How can a small helical protein grip a surface that mixes greasy side chains, charges and exposed backbone? Burying hydrocarbon pays, but every polar group stripped of water needs a new partner. That surface belongs to a bacterial heme NO-binding domain-containing protein, here the target of a 72-residue minibinder. All structures and binding effects below come from computation, not experiment.

Target sequence: MKAIIVRAIADLVKEKFGRDKWEEILEKSGYPKGYYFLTSQDIDDGKVMGIIGSTCEVLNAPLDKVIDLFGIYWVSIFAPKFYTDLFKKFTSARDMLTKMNSIHTMIVQNTVNARPPAIEYNWQDKNTLIMTYKSERGLIDLFVALIKGVGVYFKENIEVSKVDERNVKVVFPQPQQQPGF

Starting binder: LTEEELDRFSDMTKEEAVRLADLYVDSGGDADEFFRIIRRYARRLRRRERRKAYRKLRFLNRVFMEGFEELF

Backbone model:
Amino acid sequence: MKAIIVRAIADLVKEKFGRDKWEEILEKSGYPKGYYFLTSQDIDDGKVMGIIGSTCEVLNAPLDKVIDLFGIYWVSIFAPKFYTDLFKKFTSARDMLTKMNSIHTMIVQNTVNARPPAIEYNWQDKNTLIMTYKSERGLIDLFVALIKGVGVYFKENIEVSKVDERNVKVVFPQPQQQPGF
Amino acid sequence: LTEEELDRFSDMTKEEAVRLADLYVDSGGDADEFFRIIRRYARRLRRRERRKAYRKLRFLNRVFMEGFEELF
């Protein structure tokens, strides 16, 4: 697993709960005080899960809450700082969610060998979308949280619910989301 | 970014360059701004050094995108 994910957890904890809480999590996870993760560093998945477990313990929060916070934070705050030009290309939550399969291609600027889509889309009506998620990690709860984060980023009230272990339902508001509601 | 960091960028290892970019963003900088600053500076380098800087920028962009792809 790439350490950029742990960097995002660190950034979330520091911003929402304070730097002292992050230092507690580091110590509980067996890292020296002030340890700094490089984004290019590969971290054993077990050690990442250990950091997540320490986060739950230090924050006194259940795993599902931490996953939700992380997914929302990743899309709405952390990723836009790293991928600013990418996020500027999208005009709405609908626009971004319907183009998720092409994000990889957009980032590598239309490489000829674009991978197959990981997400299947099924519109039940013009404002109701079923997204079928196929991922090796199989973390549907994280996928739900990431989609919620898209809504937060665009300041839109989209409804996001897990249908089952592979399917998420997204309901877009009518009319188009307006600022200040 | 300091002039020293800019002067050394083309000769930095890939790991050093990642750390530089990470620290820039961690201090409140924008990753796109980081890339723009390096590109602007690299235009003034001799051709060999400029090519090294651009290859390193491409590497950094790939590293940051790998984390994004793991979630999507």
């Amino acid at each position: 697993m790439k350490a950029i994910i742990v960097r995002a957890i660190a950034d979330l904890v520091k911003e929402k709960f304070g730097r002292d809480k992050w230092e507690e999590i580091l110590e509980k996870s067996g890292y020296p005080k002030g340890y700094y993760f490089l984004t290019s560093q590969d971290i054993d998945d077990g050690k990442v899960m250990g950091i997540i477990g320490s986060t739950c313990e230090v924050l006194n929060a259940p795993l599902d809450k931490v996953i939700d916070l992380f997914g929302i934070y990743w899309v709405s705050i952390f990723a836009p700082k790293f991928y600013t030009d990418l996020f500027k290309k999208f005009t709405s939550a609908r626009d971004m969610l319907t183009k998720m399969n092409s994000i990889h291609t957009m980032i590598v600027q239309n490489t000829v060998n674009a991978r197959p889509p990981a997400i299947e889309y099924n519109w039940q009506d013009k404002n109701t979308l079923i997204m079928t998620y196929k991922s090796e990690r199989g973390l549907i709860d994280l996928f739900v949280a990431l989609i919620k984060g898209v809504g937060v980023y665009f300041k839109e009230n989209i409804e996001v619910s897990k249908v089952d272990e592979r399917n998420v339902k997204v309901v877009f508001p009518q009319p188009q989301q307006q600022p200040g509601f | 970014l300091t002039e020293e960091e800019l002067d050394r960028f083309s000769d930095m290892t890939k790991e050093e360059a990642v750390r530089l970019a990470d620290l820039y963003v961690d201090s409140g900088g924008d990753a796109d701004e980081f890339f723009r600053i390096i590109r602007r500076y690299a235009r003034r380098l001799r051709r060999r050094e400029r090519r090294k800087a651009y290859r390193k920028l491409r590497f950094l962009n790939r590293v940051f995108m790998e984390g994004f792809e793991e979630l999507f």

Each candidate makes replacements in the baseline, the best design so far, and is compared with it.

Problem 1. The starting binder has no reliable modelled pose, so its Glu69 and Phe72 have no assignable contacts. Is the Glu69→Leu/Phe72→Met candidate predicted to be a tighter or a looser binder?

Solution. Tighter, and it becomes the baseline. Leu69, in helix 4, rests against target His104 and Ile107. The terminal Met72 meets target Val75 and Met100, its backbone hydrogen-bonding to His104. Exchanging a carboxylate for hydrocarbon plausibly suits this largely nonpolar patch, though the replacements are not separated here.

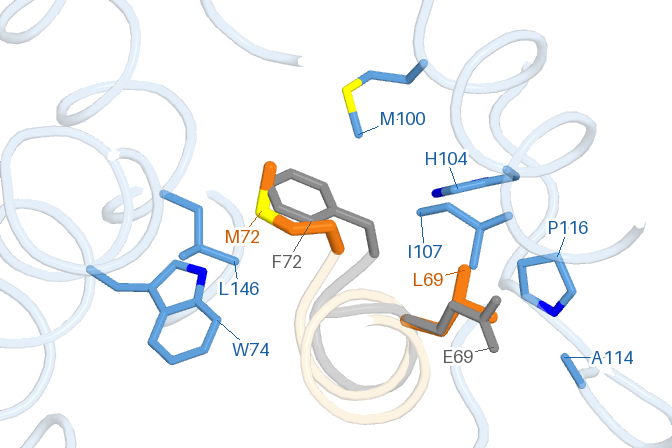
Glu69→Leu/Phe72→Met near target Met100, His104 and Ile107, with old side chains gray, new ones orange and target residues blue. The close-ups each come from a single predicted structure, whose polar contacts are dashed; the description keeps to bonds found in a majority of the models.

Problem 2. The binder's loop residue Thr13 has no lasting target contact, while Met72 touches target Val75, Met100 and His104. Is Thr13→Ser/Met72→Phe expected to improve binding, or is it a liability?

Solution. Neither; it is about neutral, and the baseline stays. Ser13 also lacks a steady partner, while Phe72 keeps methionine's contacts and adds target Leu146. Either hydrophobic residue seems to serve, which hints that Leu69 drives the earlier gain.

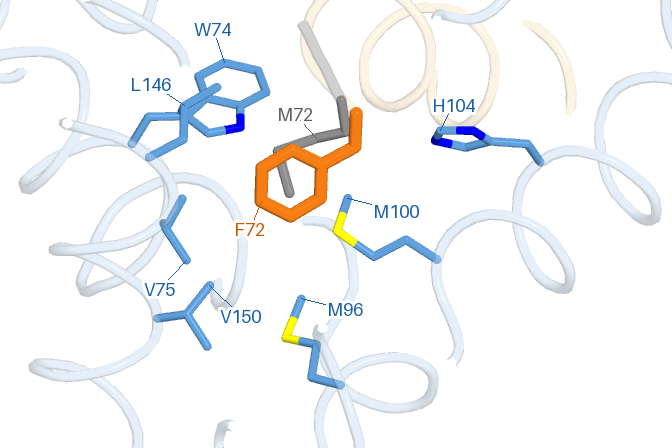
Met72→Phe near target Val75, Met100 and Leu146.

Problem 3. Binder Asp22, in helix 2, forms a salt bridge with target Arg7, touches Tyr36 and hydrogen-bonds to Thr39's backbone and side chain. If I introduce Asp22→Thr, does predicted binding go down?

Solution. Yes, it drops, and the candidate is discarded. No dependable pose emerges. Neutral, branched threonine probably cannot reproduce the carboxylate's network.

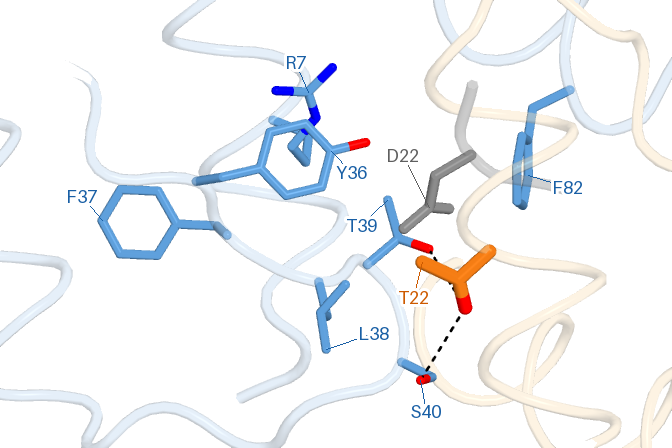
Asp22→Thr near target Arg7, Tyr36 and Thr39.

Problem 4. The binder's loop residue Asp30 lies against target Lys81 and Thr84, and its Met72 against target Val75 and Met100. Would Asp30→Ala/Met72→Glu be expected to outcompete the baseline?

Solution. No, plausibly it would lose, so the baseline stands. Its placement on the target is uncertain. A charge in the nonpolar patch is a likely cause, although Ala30 may contribute.

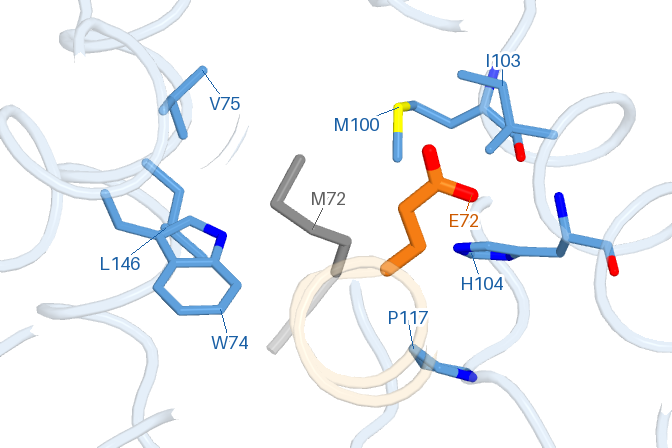
Met72→Glu, laid onto the earlier design's pose, near target Val75, Met100 and His104.

Problem 5. Binder Gly67, in helix 4, only grazes target Ile4, Trp74 and Tyr83. Is Gly67→Leu predicted to bind more tightly or more loosely?

Solution. Far more loosely, so glycine stays. The complex no longer settles into a credible arrangement. The helix probably passes too close to the target to leave room for leucine.

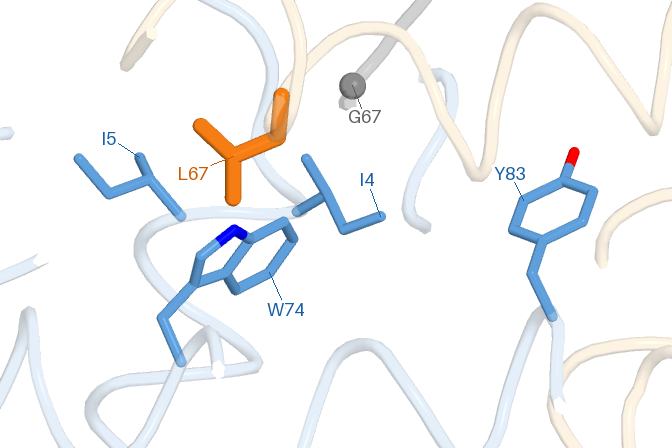
Gly67→Leu near target Ile4, Trp74 and Tyr83.

Problem 6. In binder helix 4, Phe59 has no consistent partner, and Leu71 touches target Ile5, Phe70 and Trp74. Does Phe59→Tyr/Leu71→Val improve modelled binding, or is it a liability?

Solution. It improves modelled binding, and both replacements are kept. Tyr59 brushes target Ser40, while Val71 retains target Ile5 and Trp74 and exchanges Phe70 for Leu146. Binder Asp30 and Asp32 gain contacts with target Thr84. Valine may fit better, but neither replacement can be credited alone.

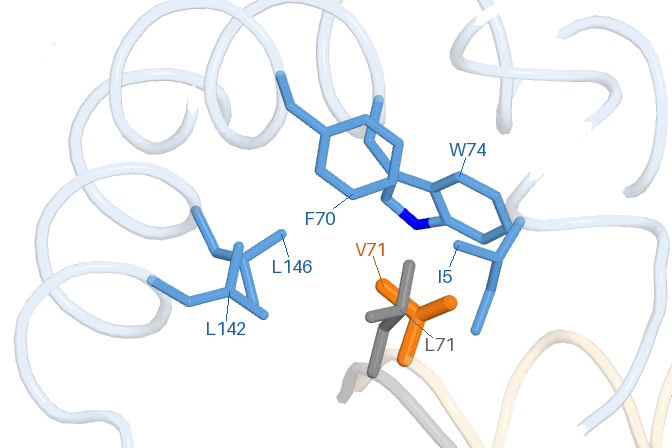
Leu71→Val near target Ile5, Trp74 and Leu146.

Problem 7. Binder Phe64, in helix 4, leans on target Thr39 and Phe82, and its backbone hydrogen-bonds to Tyr83. If I introduce Phe64→Arg, does computed binding go down?

Solution. No, it goes up sharply, giving a new baseline. Arg64 keeps the bond to target Tyr83, lies against that residue and adds a hydrogen bond to Phe82's backbone. Arginine probably satisfies a carbonyl that phenylalanine cannot, while still offering hydrocarbon for packing.

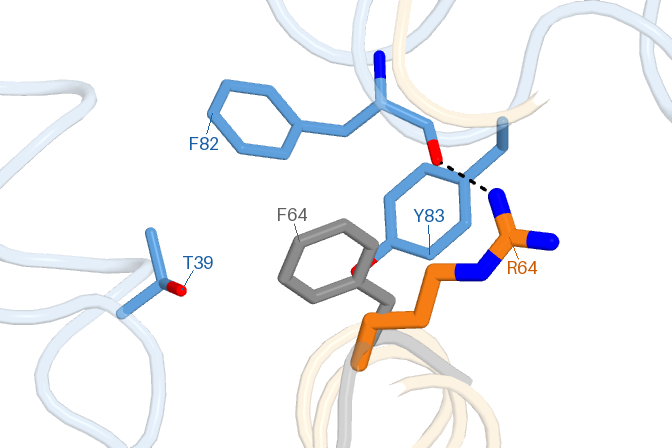
Phe64→Arg near target Thr39, Phe82 and Tyr83.

Problem 8. Binder Asp22 engages target Arg7, Tyr36 and Thr39. Binder Asp32, in helix 3, hydrogen-bonds to the backbone of target Thr84 and Asp85, despite the latter's like charge. Would Asp22→Lys/Asp32→Asn be expected to outcompete the baseline?

Solution. No, plausibly it would lose badly, and it is set aside. No trustworthy pose remains. Lysine cannot accept aspartate's hydrogen bonds and may repel target Arg7, but Asn32's share is unknown.

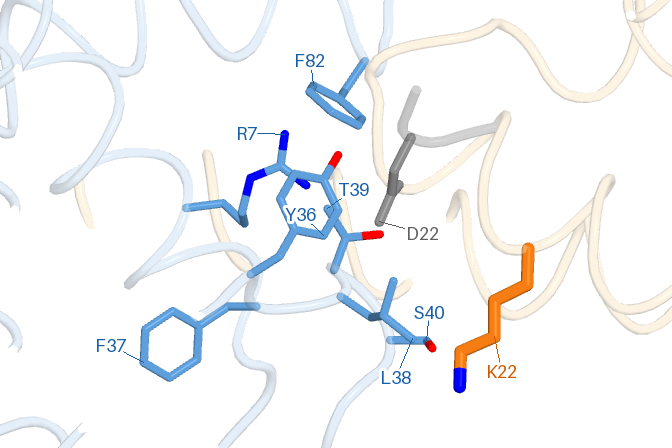
Asp22→Lys, laid onto the earlier design's pose, near target Arg7, Tyr36 and Thr39.

Problem 9. In binder helix 2, Val25 touches target Lys81 and Phe82. Its neighbor Asp26 pairs with target Arg7 and hydrogen-bonds to Tyr36, close to Asp11. Is Val25→Tyr/Asp26→Phe predicted to be tighter or looser?

Solution. Much looser, and neither replacement is kept. Tyr25 retains only target Phe82, and Phe26 merely rests on target Arg7. Losing the salt bridge and hydrogen bond probably hurts, as may the added bulk.

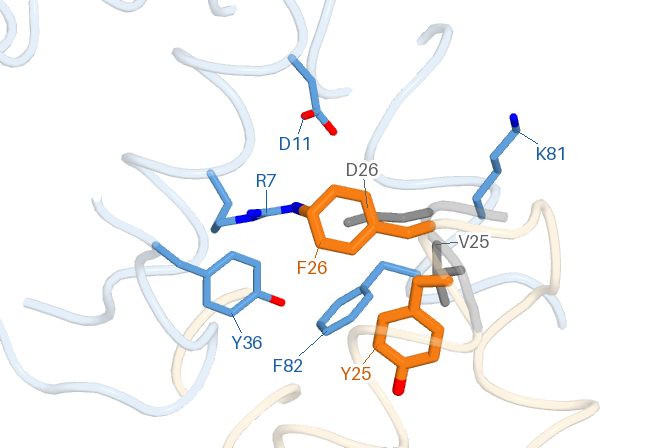
Val25→Tyr/Asp26→Phe near target Arg7, Tyr36 and Phe82.

Problem 10. Binder Asp30 touches target Lys81 and hydrogen-bonds to Thr84, while Val63, in binder helix 4, meets target Ser40. Does Asp30→Thr/Val63→Ala improve predicted binding, or is it a liability?

Solution. It improves predicted binding and becomes the baseline. Both positions keep their neighbors, although the hydrogen bond disappears, and binder Arg62 gains one to target Thr111's backbone. The contacts do not clearly explain the gain.

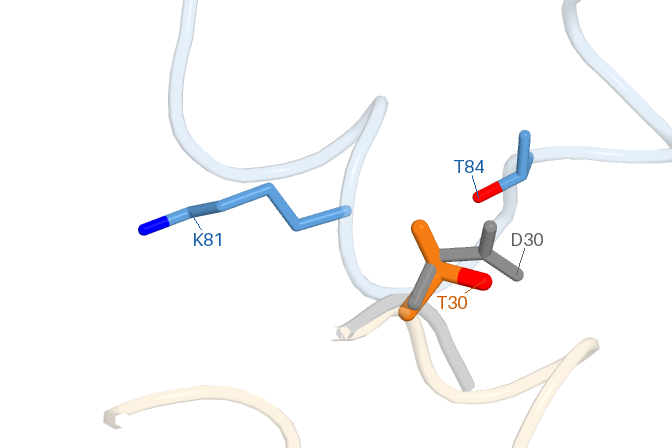
Asp30→Thr near target Lys81 and Thr84.

Problem 11. Binder Glu70, in helix 4, touches target Met1 and Lys2 and hydrogen-bonds to Lys2's backbone. If I introduce Glu70→Asn, does modelled binding go down?

Solution. No, it holds roughly steady, and the baseline is unchanged. Asn70 keeps the contact with target Met1 and the backbone bond, suggesting that charge matters little here.

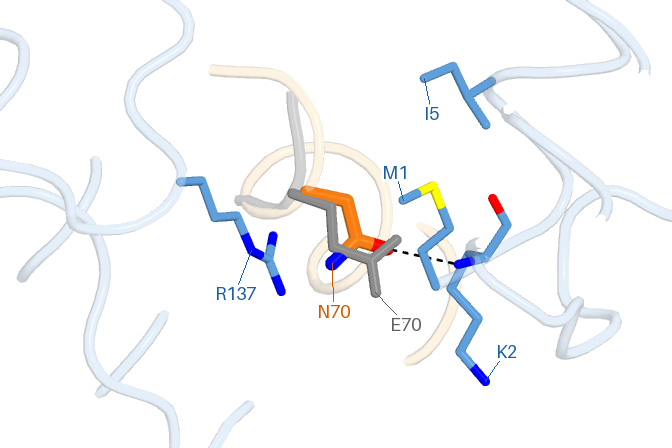
Glu70→Asn near target Met1 and Lys2.

Problem 12. Binder Ala31, in helix 3, bonds backbone to backbone with target Lys81 and touches Phe82. Binder Arg64 engages target Phe82 and Tyr83. Would Ala31→Leu/Arg64→Thr be expected to outcompete the baseline?

Solution. No, plausibly it would lose heavily, so it is dropped. Leu31 preserves alanine's contacts. Thr64 touches target Ile4 and Phe82 and bonds to Tyr83, but lacks the bond to Phe82's backbone. That loss may matter, though leucine's bulk cannot be excluded.

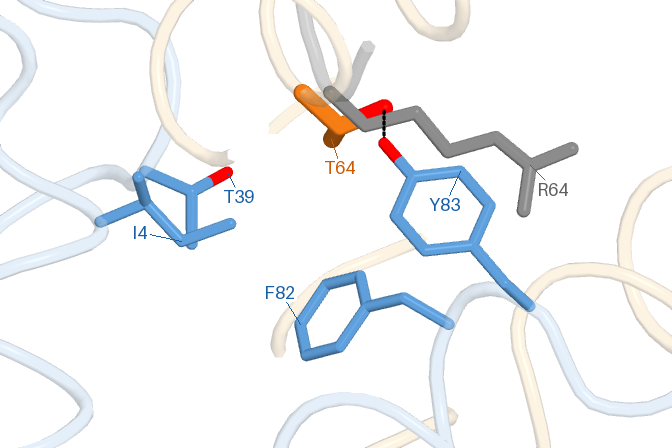
Arg64→Thr near target Ile4, Phe82 and Tyr83.

Problem 13. Neither Glu4, in binder helix 1, nor Ala21, in helix 2, consistently reaches the target. Is Glu4→Asp/Ala21→Tyr predicted to be a tighter or a looser binder?

Solution. Tighter, and both carry forward. Asp4 still has no regular partner, but Tyr21 reaches target Phe82, and binder Tyr59 now hydrogen-bonds to target Ser40's backbone. Added aromatic packing is a reasonable explanation, though it is not tested alone.

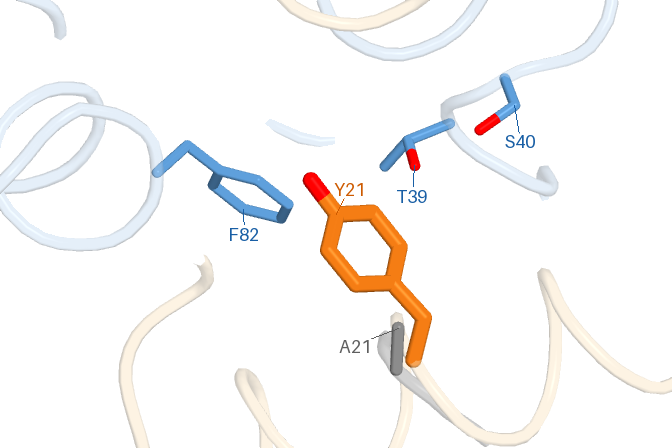
Ala21→Tyr near target Thr39, Ser40 and Phe82.

Problem 14. Binder Ala31 still bonds to target Lys81's backbone and touches Phe82. Does Ala31→Tyr improve computed binding, or is it a liability?

Solution. It is a severe liability, and alanine stays. Tyr31 loses both contacts and only skims target Asp85, while binder Asp32 loses its bonds to the target backbone. The ring probably pries this junction apart, and new salt bridges elsewhere do not compensate.

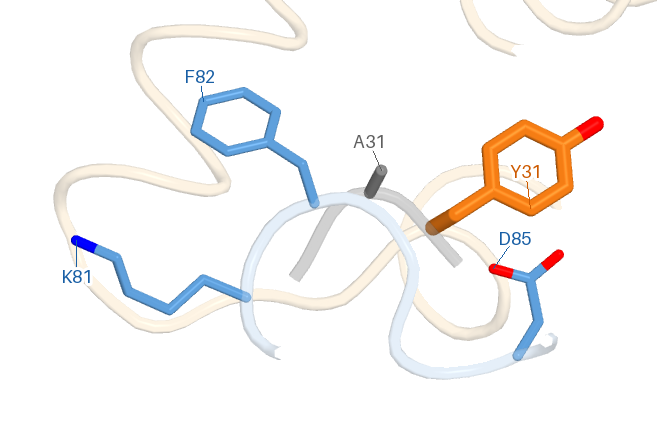
Ala31→Tyr near target Lys81, Phe82 and Asp85.

Problem 15. Binder Asp22 touches target Tyr36 and hydrogen-bonds to Thr39. Glu66, in binder helix 4, forms a salt bridge with target Lys2 and touches Val112. If I introduce Asp22→Phe/Glu66→Asp, does predicted binding go down?

Solution. Yes, it drops steeply, and the baseline stands. Phe22 contacts target Ile4, Arg7, Leu38 and Phe82 but forfeits the Thr39 bonds. Asp66 keeps its salt bridge but loses target Val112. Either replacement may hurt, although the earlier candidates suggest that the missing carboxylate at 22 is costly.

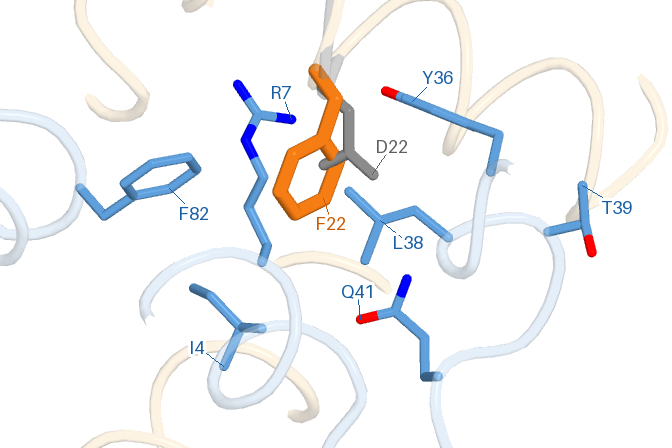
Asp22→Phe near target Arg7, Leu38, Thr39 and Phe82.

The best design overall is candidate 13, which has a confidently modelled interface and is predicted to bind far better than the start. It carries Glu4→Asp/Ala21→Tyr/Asp30→Thr/Phe59→Tyr/Val63→Ala/Phe64→Arg/Glu69→Leu/Leu71→Val/Phe72→Met.

Final binder: LTEDELDRFSDMTKEEAVRLYDLYVDSGGTADEFFRIIRRYARRLRRRERRKAYRKLRYLNRARMEGFLEVM

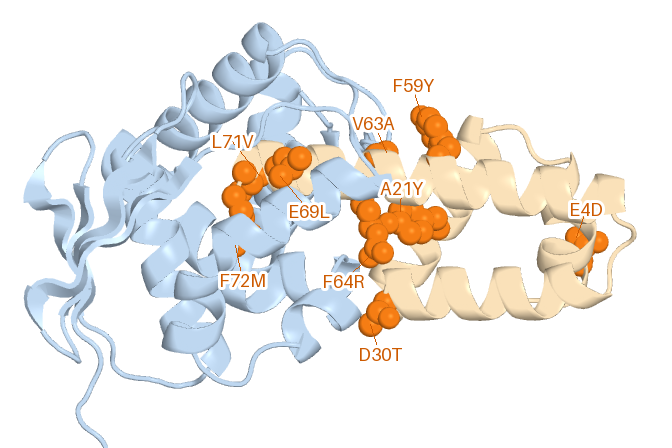
The final complex, with the target pale blue, the binder pale orange and side chains that differ from the start as orange spheres.

The predictions favor a binder with a hydrophobic end: Met65, Phe68, Leu69, Val71 and methionine or phenylalanine at 72, covering the patch around target Trp74, Tyr83, Met100, Ile107 and Leu146. Binder Tyr21 and Val25 add packing against target Phe82.

They also favor precise polar partners: arginine at 64 for target Phe82's backbone, aspartate at 22 for target Thr39, and probably aspartate at 26 for target Arg7 and at 32 for the backbone of target Thr84 and Asp85. Binder positions 31 and 67 do best as alanine and glycine. The predictions discourage bulk at those close approaches and, less certainly, a negative charge at 72 or aromatic rings in place of the helix 2 carboxylates.